Q: What is the starting design, and how does it sit on its target?

A: The target is a nuclear transport factor 2 family protein from unclassified Rhodococcus, and the binder is a minibinder of 92 residues. Every structure and every outcome here comes from a structure prediction model; no assay has measured any of it.

Target sequence: MNNPRAHAASRATARETVERYYELIDNGEVEAIDTFVVEHFSADSFVHRPESLRGGGRLDGLERVRRFSTSAAKHSGGPGAMRIGTVLVDPCADGWNILVELHFRIGDNWSRAMEWWTFHDGKATGIQAFYWDTAAMLAPASANVETV

Starting design: MSLSHFEIPKDSKDGEVARESKGAKQASLYKDGRVKVSVILPDSNGFLVELEFEGYSAREAVSRIKNEKVREEVLEAAEEMLEEIREELRKR

A model of the two together, with the target as the first chain:
């Protein structure tokens, strides 16, 4: 890349996209996050969570990312229940890797994760989640709504 | 404001004719009359899971949802989405 100002602006924009995504979820902004995802994520974007967790694996495609993000905002624990810490931004071929230290509360329990974002051509292409304590997340499934 | 998204899949290998999404919910219609209803909801630990259900009506598809409030909410949304899918297909 031969344009340092365009490269620096691209870096800042990618970081701002990541920070805004979590802010919208934490504030329960259900309609705003849906519009935000449509604008800032690629058509083939994904969310990938550990396959060992119930419901884990890849959610492929913009429509699944929209539905995931909308549900995350709708079921947020309220403002302050999702907080980002360290944010590391590193270049890759035609985009960015952004690693986010994430703290989130489910009920009375705080969890810690690292979420790895990828960007290509100015759009988020994926989020991969790494949970500090997956054993703590392996609890009996809810009897209210179950898969077959 | 209700954000709905109607889509006709480009490469329907399994006979899917059309789909529509609203919020965390989606409904699909198939050539053979099957419907599929999917929803992303938290489990008892708050972890978001994608649940998919099939049937020959929205009610049959969602019948496996044990929680009555959740089942009726998903059913209402699915019936609305399927009606909108059928309306959009009639325009074409």
């Amino acid at each position: 890349m031969n344009n340092p100002r365009a490269h620096a602006a691209s870096r800042a924009t990618a970081r701002e996209t990541v920070e805004r995504y979590y802010e919208l979820i934490d504030n329960g902004e259900v309609e705003a996050i849906d519009t935000f995802v449509v604008e800032h994520f690629s058509a083939d974007s994904f969310v990938h969570r550990p396959e060992s967790l119930r419901g884990g694996g890849r959610l492929d495609g913009l429509e699944r990312v929209r539905r995931f993000s909308t549900s995350a905002a709708k079921h947020s624990g309220g403002p302050g229940a999702m907080r980002i810490g360290t944010v590391l931004v590193d270049p890759c071929a035609d985009g960015w890797n952004i690693l986010v230290e994430l703290h989130f509360r489910i009920g009375d329990n705080w969890s810690r994760a690292m979420e790895w974002w990828t960007f290509h051509d100015g759009k988020a292409t994926g989020i991969q989640a790494f949970y500090w304590d997956t054993a703590a997340m392996l609890a009996p499934a809810s009897a209210n709504v179950e898969t077959v | 404001m209700s954000l709905s998204h109607f889509e006709i899949p480009k490469d329907s290998k399994d006979g899917e004719v059309a789909r529509e999404s609203k919020g965390a919910k989606q409904a699909s219609l198939y050539k053979d009359g099957r419907v599929k209803v999917s929803v992303i909801l938290p489990d008892s630990n708050g972890f978001l899971v994608e649940l998919e259900f099939e049937g020959y009506s929205a009610r049959e598809a969602v019948s496996r949802i044990k929680n009555e409030k959740v089942r009726e909410e998903v059913l209402e949304a699915a019936e609305e989405m399927l009606e909108e899918i059928r309306e959009e297909l009639r325009k074409r």

The design leans on the target mainly through strands 4 and 5. On strand 5, Phe47 rests among the target's Arg49, Leu53, Arg54 and Tyr131, Leu48 covers the target's Phe68, Ser71 and Ala72, and Glu50 forms salt bridges with the target's Arg64 and Arg67. On strand 4, Ile40 lies against the target's Arg67, Phe68 and Ser71, and Pro42 against its His75. In the loop between the strands, Ser44 and Asn45 use their side chains to hydrogen-bond the target's backbone. At the edges, Lys66 pairs with the target's Glu146 and helix 2's Glu73 with its Lys74. This design is the first template. A variant replaces it only if it is predicted to do better.

Q: What happens with Ser21Thr and Pro42Leu? Ser21, on strand 2, hydrogen-bonds the target's Glu63; Pro42, on strand 4, sits against the target's His75.

A: The variant underperforms the template by a wide margin in silico, and the template stays. The model gives no reliable placement, so neither new contact can be read. Threonine keeps serine's hydroxyl, so polarity alone does not explain the drop, and the two replacements cannot be separated.

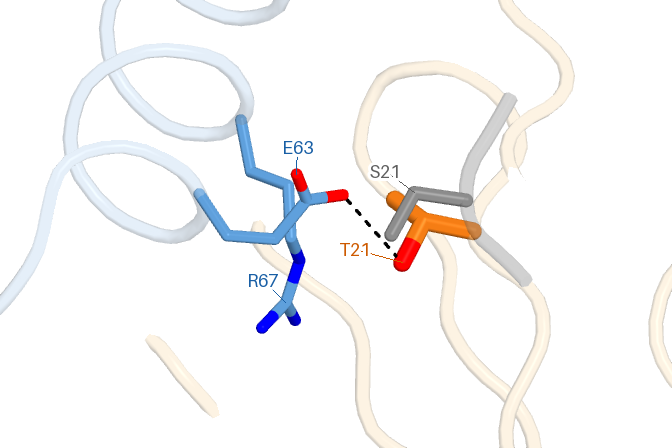
Ser21Thr in close-up, with the old side chain gray, the new one orange, and the target's Glu63 and Arg67 blue. The close-ups each come from a single predicted structure, whose polar contacts are dashed; the text follows the consensus of the predictions, so the two can differ.

Q: What do Pro42Val and Glu50Tyr do? Pro42 touches the target's His75, while Glu50, on strand 5, bridges the target's Arg64 and Arg67.

A: The predicted effect is strongly negative, so the template is kept. No trustworthy pose comes back. A likely contributor is the lost negative charge at position 50, since tyrosine cannot form a salt bridge with two arginines, but the change at 42 may matter too.

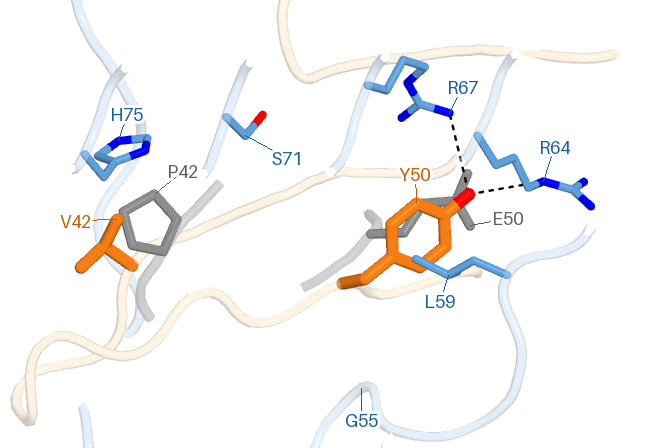
Glu50Tyr and Pro42Val in close-up, with the target's Gly55, Leu59, Arg64, Arg67, Ser71 and His75.

Q: And Lys25Tyr with Lys66Ser? Lys25, on strand 3, lies near the target's Lys74, a pairing of like charges; Lys66, in a loop, makes a salt bridge with the target's Glu146.

A: The predicted effect is neutral, and the template does not change. Tyr25 only grazes the target's Arg67 and Lys74, and Ser66 still rests against Glu146 without the charge pairing. Perhaps relief from repulsion at one site offsets the lost salt bridge at the other, though the pair cannot show this.

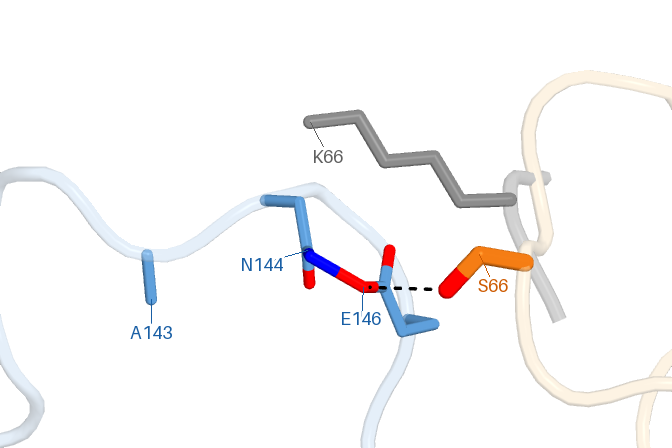
Lys66Ser in close-up, with the target's Ala143, Asn144 and Glu146.

Q: How does the design take Asn45Phe and Glu73Phe? Asn45, in the loop before strand 5, hydrogen-bonds the backbone of the target's Met137 through its side chain; Glu73, on helix 2, forms a salt bridge with the target's Lys74.

A: This variant is expected to be a much weaker binder, and the template remains. Phe45 now lies against the target's Ala139, and Phe73 finds no lasting contact. Nearby, Lys25 and Arg64 also lose their contacts with the target. Phenylalanine's side chain can neither hydrogen-bond nor carry charge, which probably costs something at both sites.

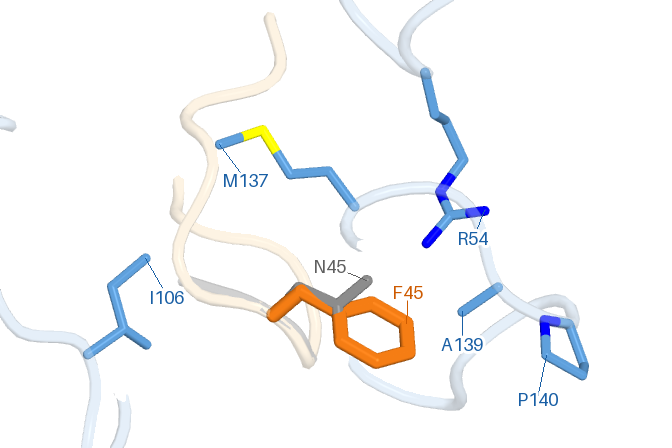
Asn45Phe in close-up, with the target's Arg54, Ile106, Met137, Ala139 and Pro140.

Q: What about His5Tyr and Ala24Asp? His5, on strand 1, makes only slight contact with the target's Arg66; Ala24, in the loop before strand 3, sits against the target's Ser71.

A: The variant outperforms the template in silico by a plain margin and becomes the new template. Tyr5 now rests against the target's Glu63 and Arg66, and Asp24 keeps Ser71 while adding a salt bridge with Lys74. Leu3 gains a backbone hydrogen bond to Arg66, while Arg64 of the binder lets go of Val148. The new opposite-charge pair at 24 plausibly helps, but the gain belongs to both replacements together.

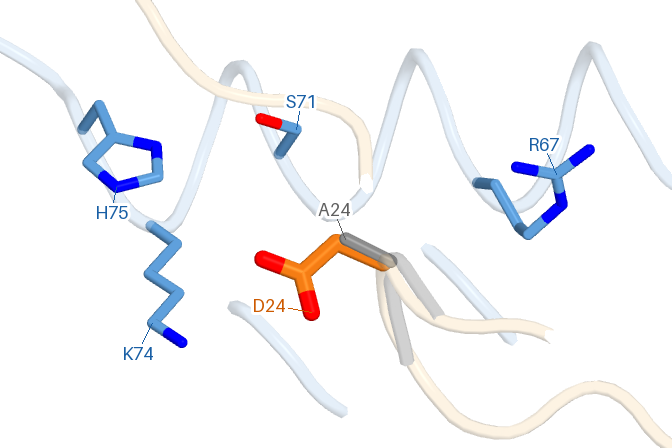
Ala24Asp in close-up, with the target's Arg67, Ser71, Lys74 and His75.

Q: Next come Asp24Gln and Ser44Trp. Asp24 holds the target's Lys74 by a salt bridge and touches its Ser71; Ser44, in the loop after strand 4, lightly meets the target's Ala141. What follows?

A: By the score this variant is far inferior, so the template stands. The model cannot place it with confidence. Glutamine gives up the charge that pairs with Lys74, and tryptophan is far bulkier than serine; either could contribute.

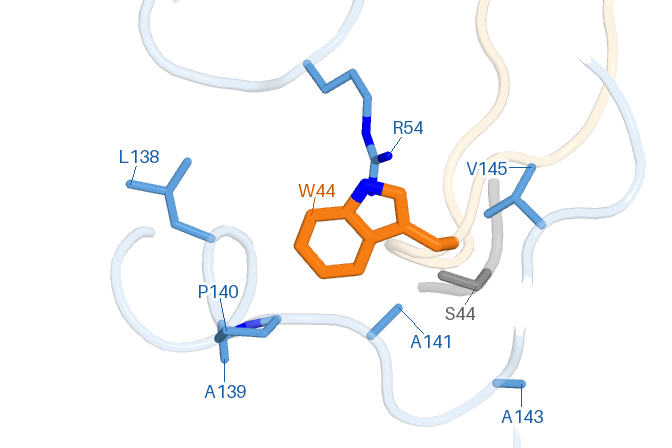
Ser44Trp in close-up, laid onto the template's pose, with the target's Arg54, Leu138, Ala139, Pro140, Ala141, Ala143 and Val145.

Q: Can strand 5 take Glu50Arg and Phe53Gln? Glu50 bridges the target's Arg64 and Arg67, and Phe53 has no lasting contact with the target.

A: The pair is expected to reduce affinity severely, and the template is retained. No dependable pose is available for either new side chain. Arginine at 50 would set a positive charge before two others, a probable source of repulsion, although Phe53Gln cannot be excluded.

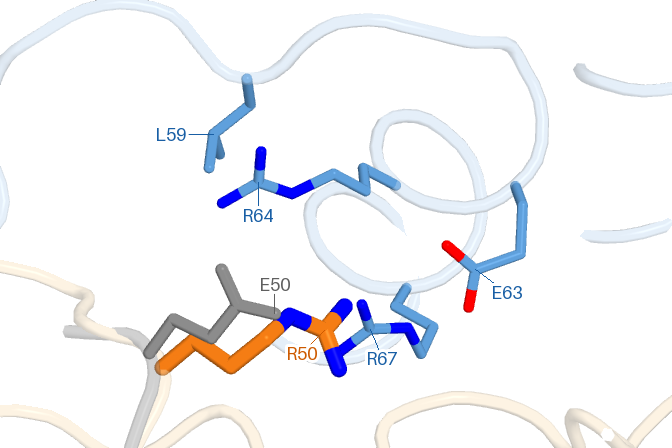
Glu50Arg in close-up, laid onto the template's pose, with the target's Leu59, Glu63, Arg64 and Arg67.

Q: Does the hydroxyl at position 5 matter? This variant carries Ser4Asn and Tyr5Phe. Ser4, in the loop before strand 1, has no steady contact; Tyr5 rests against the target's Glu63 and Arg66.

A: By the score the variant is level with the template, which stays in place. Asn4 still finds no partner, and Phe5 keeps Glu63 but not Arg66. The aromatic ring, common to both residues, seems to be enough in this context.

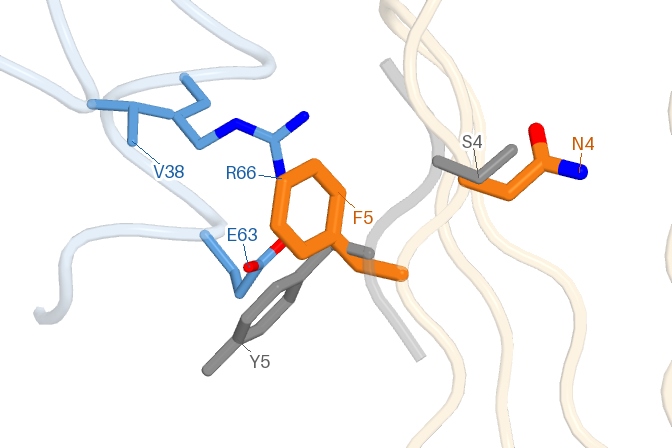
Tyr5Phe and Ser4Asn in close-up, with the target's Val38, Glu63 and Arg66.

Q: What of Pro42Leu with Leu51Val? Pro42 sits against the target's His75, and Leu51, on strand 5, has no steady contact in this template.

A: The variant is predicted to bind far more weakly, and the template is unchanged. Leu42 still covers His75, and Val51, like the leucine before it, touches nothing consistently. The contacts do not explain so large a fall.

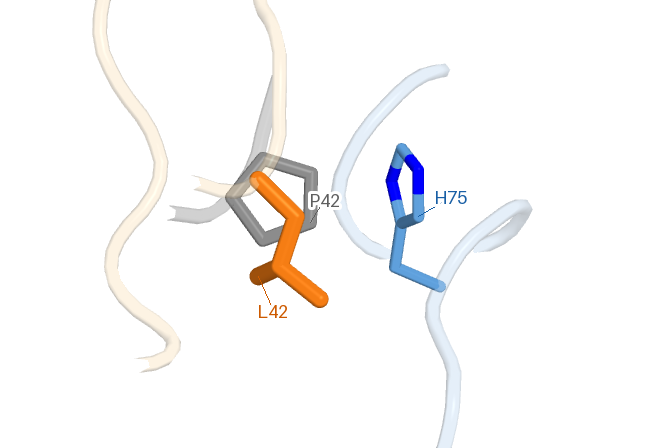
Pro42Leu in close-up, with the target's His75.

Q: How does strand 4 respond to Ile40Pro and Asp43Glu? Ile40 lies against the target's Arg67, Phe68 and Ser71 and makes a backbone hydrogen bond to Ser71; Asp43 just reaches the target's Arg54.

A: In silico the variant falls far behind the template, which is kept. Its placement is too uncertain to read. Proline is a poor fit for a strand, so Ile40Pro is the likelier cause; Asp43Glu keeps the same charge, but its share is untested.

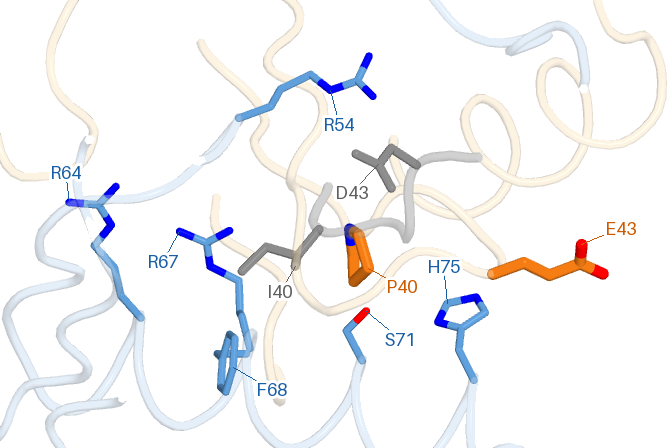
Ile40Pro and Asp43Glu in close-up, laid onto the template's pose, with the target's Arg54, Arg64, Arg67, Phe68, Ser71 and His75.

Q: What do Asn45Asp and Leu48Val change? Asn45 hydrogen-bonds the backbone of the target's Met137 and Ala139; Leu48, on strand 5, covers the target's Phe68, Ser71 and Ala72 and makes a backbone hydrogen bond to Arg49.

A: The predicted effect is heavily negative, and the template holds. The model offers no secure pose. Aspartate brings a charge where a neutral amide had been, and valine is smaller than leucine, so both sites may suffer.

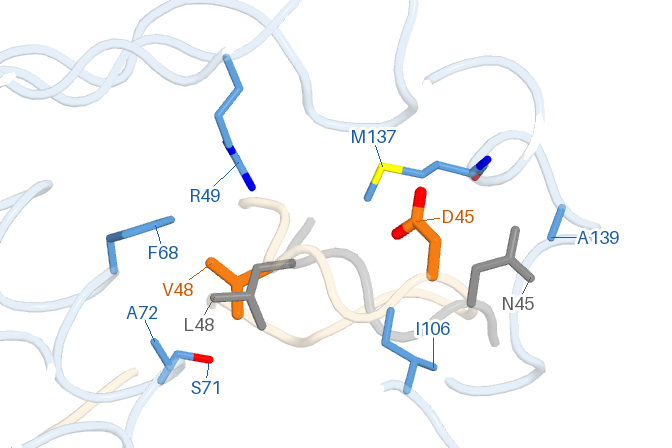
Leu48Val and Asn45Asp in close-up, with the target's Arg49, Phe68, Ser71, Ala72, Ile106, Met137 and Ala139.

Q: And Asn45Lys with Gly46Ala? Asn45 makes the same two hydrogen bonds to the target's backbone, and Gly46, at the start of strand 5, comes just within reach of the target's Ile106.

A: This variant is expected to be a far weaker binder than the template, which remains. Again the new contacts cannot be trusted. Lysine is longer and charged, and alanine adds a side chain where there was none; the result does not say which matters more.

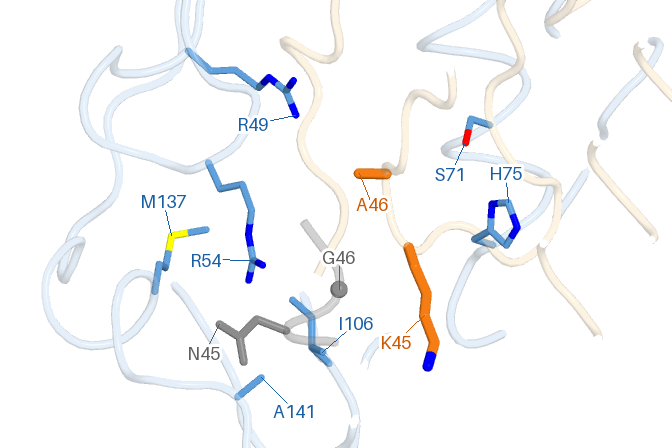
Asn45Lys and Gly46Ala in close-up, laid onto the template's pose, with the target's Arg49, Arg54, Ser71, His75, Ile106, Met137 and Ala141.

Q: What if position 46 becomes larger still, in Gly46Leu with Ile65Leu? Gly46 lightly meets the target's Ile106, and Ile65, in a loop, lightly meets its Val148.

A: The score puts the variant well below the template, so nothing is carried forward. No firm pose emerges. Ile65Leu swaps residues of similar size and polarity, so the added bulk at 46 is the more probable problem.

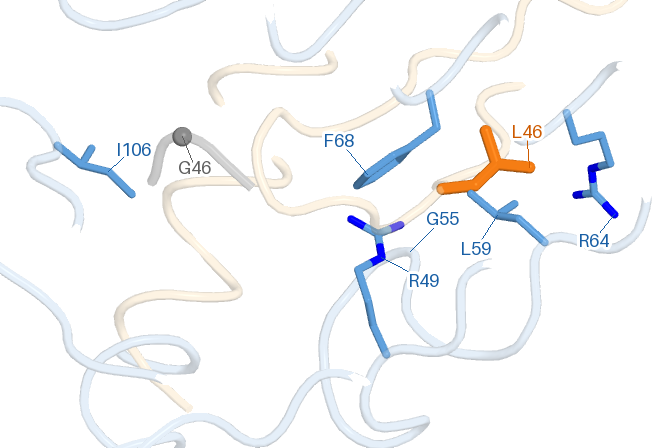
Gly46Leu in close-up, laid onto the template's pose, with the target's Arg49, Gly55, Leu59, Arg64, Phe68 and Ile106.

Q: Would acids help near the target's Lys74 and His75? The variant has Lys25Glu and Pro42Asp. Lys25 faces Lys74 with like charge, and Pro42 rests against His75.

A: They are expected to reduce affinity greatly, and the template stays. The prediction gives no confident placement. Glutamate at 25 ought to suit Lys74 on charge alone, so the contacts leave this result unexplained.

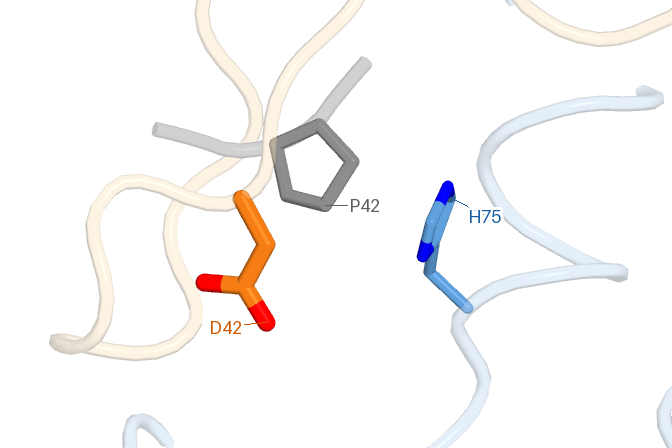
Pro42Asp in close-up, with the target's His75.

Q: What do Gln26Val and Leu41Ala do? Gln26, on strand 3, hydrogen-bonds the target's Glu63 and lies against its Arg67; Leu41, on strand 4, has slight contact with the target's Ser71 and His75.

A: The predicted effect is strongly positive, and this variant becomes the template. Val26 keeps Arg67 but loses the bond to Glu63, and Ala41 keeps only a light touch on Ser71. Elsewhere, Tyr5 gains a hydrogen bond to the target's Asp34 and contact with Val38, and Arg19 forms a salt bridge with Glu63. Leu3 and Ser21 lose hydrogen bonds. The new charge pair at Arg19 may account for part of the gain, which the two replacements share.

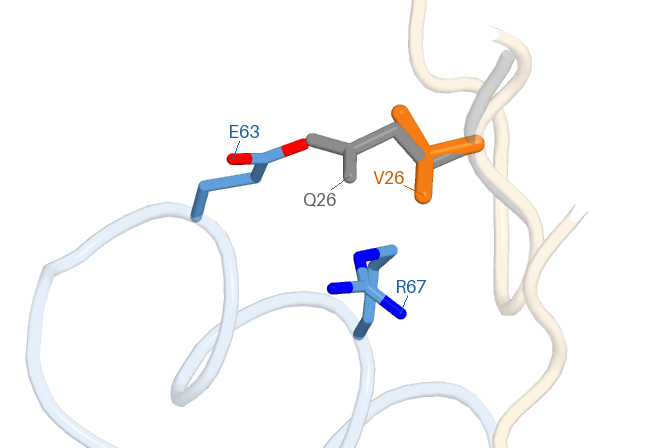
Gln26Val in close-up, with the target's Glu63 and Arg67.

Q: How does the new template take Ser21Gly and Glu73Asp? Ser21, on strand 2, touches the target's Glu63 and hydrogen-bonds its Arg66; Glu73, on helix 2, bridges the target's Lys74.

A: The variant is plainly inferior by the score, and the template is kept. Gly21 has no steady contact, and Asp73 hardly reaches Lys74. Tyr5 shifts its hydrogen bond from Asp34 to Glu63 and leaves Val38, while Arg19 loses its salt bridge. Glycine has no side chain to contribute and aspartate is shorter than glutamate, so both may weaken the edge.

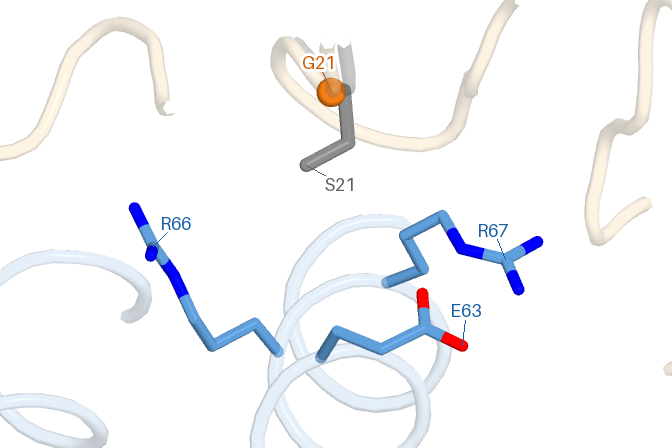
Ser21Gly in close-up, with the target's Glu63, Arg66 and Arg67.

Q: What about Arg19Trp and Val49Glu? Arg19, on strand 2, forms a salt bridge with the target's Glu63, and Val49, on strand 5, sits against its Gly55.

A: In silico this variant underperforms badly, and the template does not move. No reliable pose is found. Tryptophan lacks the positive charge that pairs with Glu63, a probable loss, while the share of Val49Glu stays unknown.

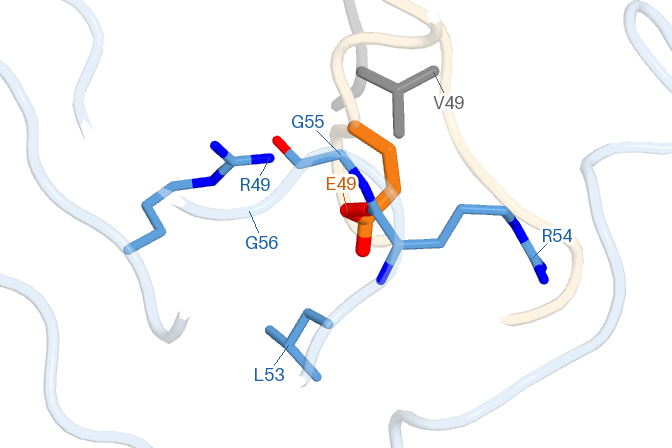
Val49Glu in close-up, with the target's Arg49, Leu53, Arg54, Gly55 and Gly56.

Q: Can Asn45Ile and Phe47Tyr work together? Asn45 hydrogen-bonds the backbone of the target's Ala139 and touches Ala141; Phe47, on strand 5, nestles among the target's Arg49, Leu53, Arg54, Tyr131 and Met137.

A: A large loss of affinity is expected, so the template stays. Tyr47 keeps all five neighbors, whereas Ile45 trades its old contacts for Met137. Ser44 gains a backbone hydrogen bond to Asn144, and Gly23 loses one to Arg66. Isoleucine's side chain cannot hydrogen-bond, which makes position 45 the likelier culprit.

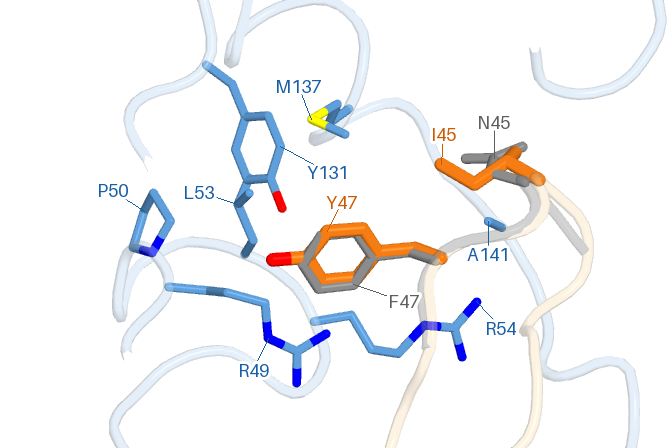
Phe47Tyr and Asn45Ile in close-up, with the target's Arg49, Pro50, Leu53, Arg54, Tyr131, Met137 and Ala141.

Q: Finally, what do Tyr5Phe and Leu48Arg do? Tyr5 now hydrogen-bonds the target's Asp34 and rests against Asp34, Val38 and Arg66; Leu48 covers the target's Phe68, Ser71 and Ala72, with a backbone hydrogen bond to Arg49.

A: The variant is expected to be a far weaker binder, and the template stands. Its pose is not dependable. Arginine puts a charge where a nonpolar side chain had covered Phe68, a likely reason, though losing the hydroxyl at 5 may also cost something.

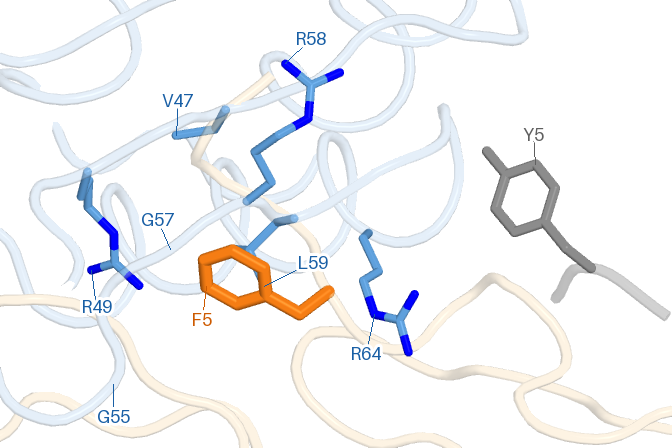
Tyr5Phe in close-up, laid onto the template's pose, with the target's Val47, Arg49, Gly55, Gly57, Arg58, Leu59 and Arg64.

Q: Which design is the overall best?

A: It is the template that carries His5Tyr, Ala24Asp, Gln26Val and Leu41Ala. It is predicted to outperform the starting design by a large margin, with a confidently modelled interface.

Final design: MSLSYFEIPKDSKDGEVARESKGDKVASLYKDGRVKVSVIAPDSNGFLVELEFEGYSAREAVSRIKNEKVREEVLEAAEEMLEEIREELRKR

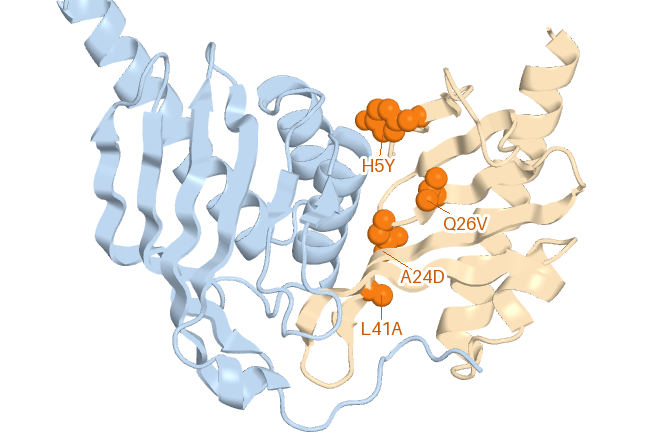
The whole final complex, with the target pale blue, the binder pale orange, and the side chains that differ from the start as orange spheres.

Q: What does this target want from a binder?

A: The predictions favor a nonpolar center with charges matched around it. On strand 5, position 47 carries an aromatic ring, 48 a leucine and 49 a small nonpolar residue, while 50 needs an acid for the target's Arg64 and Arg67; tyrosine and arginine there both came with large predicted losses. Ile40 on strand 4 adds nonpolar cover.

The turn looks strict. Position 45 favors asparagine, a neutral side chain that can hydrogen-bond the target's backbone: Phe, Asp, Lys and Ile all fared far worse. Gly46 did not tolerate Ala or Leu, and Pro42 did not tolerate Leu, Val or Asp. Each of these came with a second replacement, so the evidence is strong in pattern but not isolated.

Around the edge, the predictions favor an aromatic residue at 5, an acid at 24 and at 73 for the target's Lys74, and arginine at 19 for its Glu63. Valine at 26 and alanine at 41 succeeded as a pair. Position 25 is less clear: tyrosine was neutral alongside Lys66Ser, and glutamate failed alongside Pro42Asp.

What to avoid is a positive charge at 50 or 48, bulk at 44 or 46, and proline at 40. Keeping a contact is no guarantee either, since leucine at 42 still covered His75 in a variant predicted to be much weaker.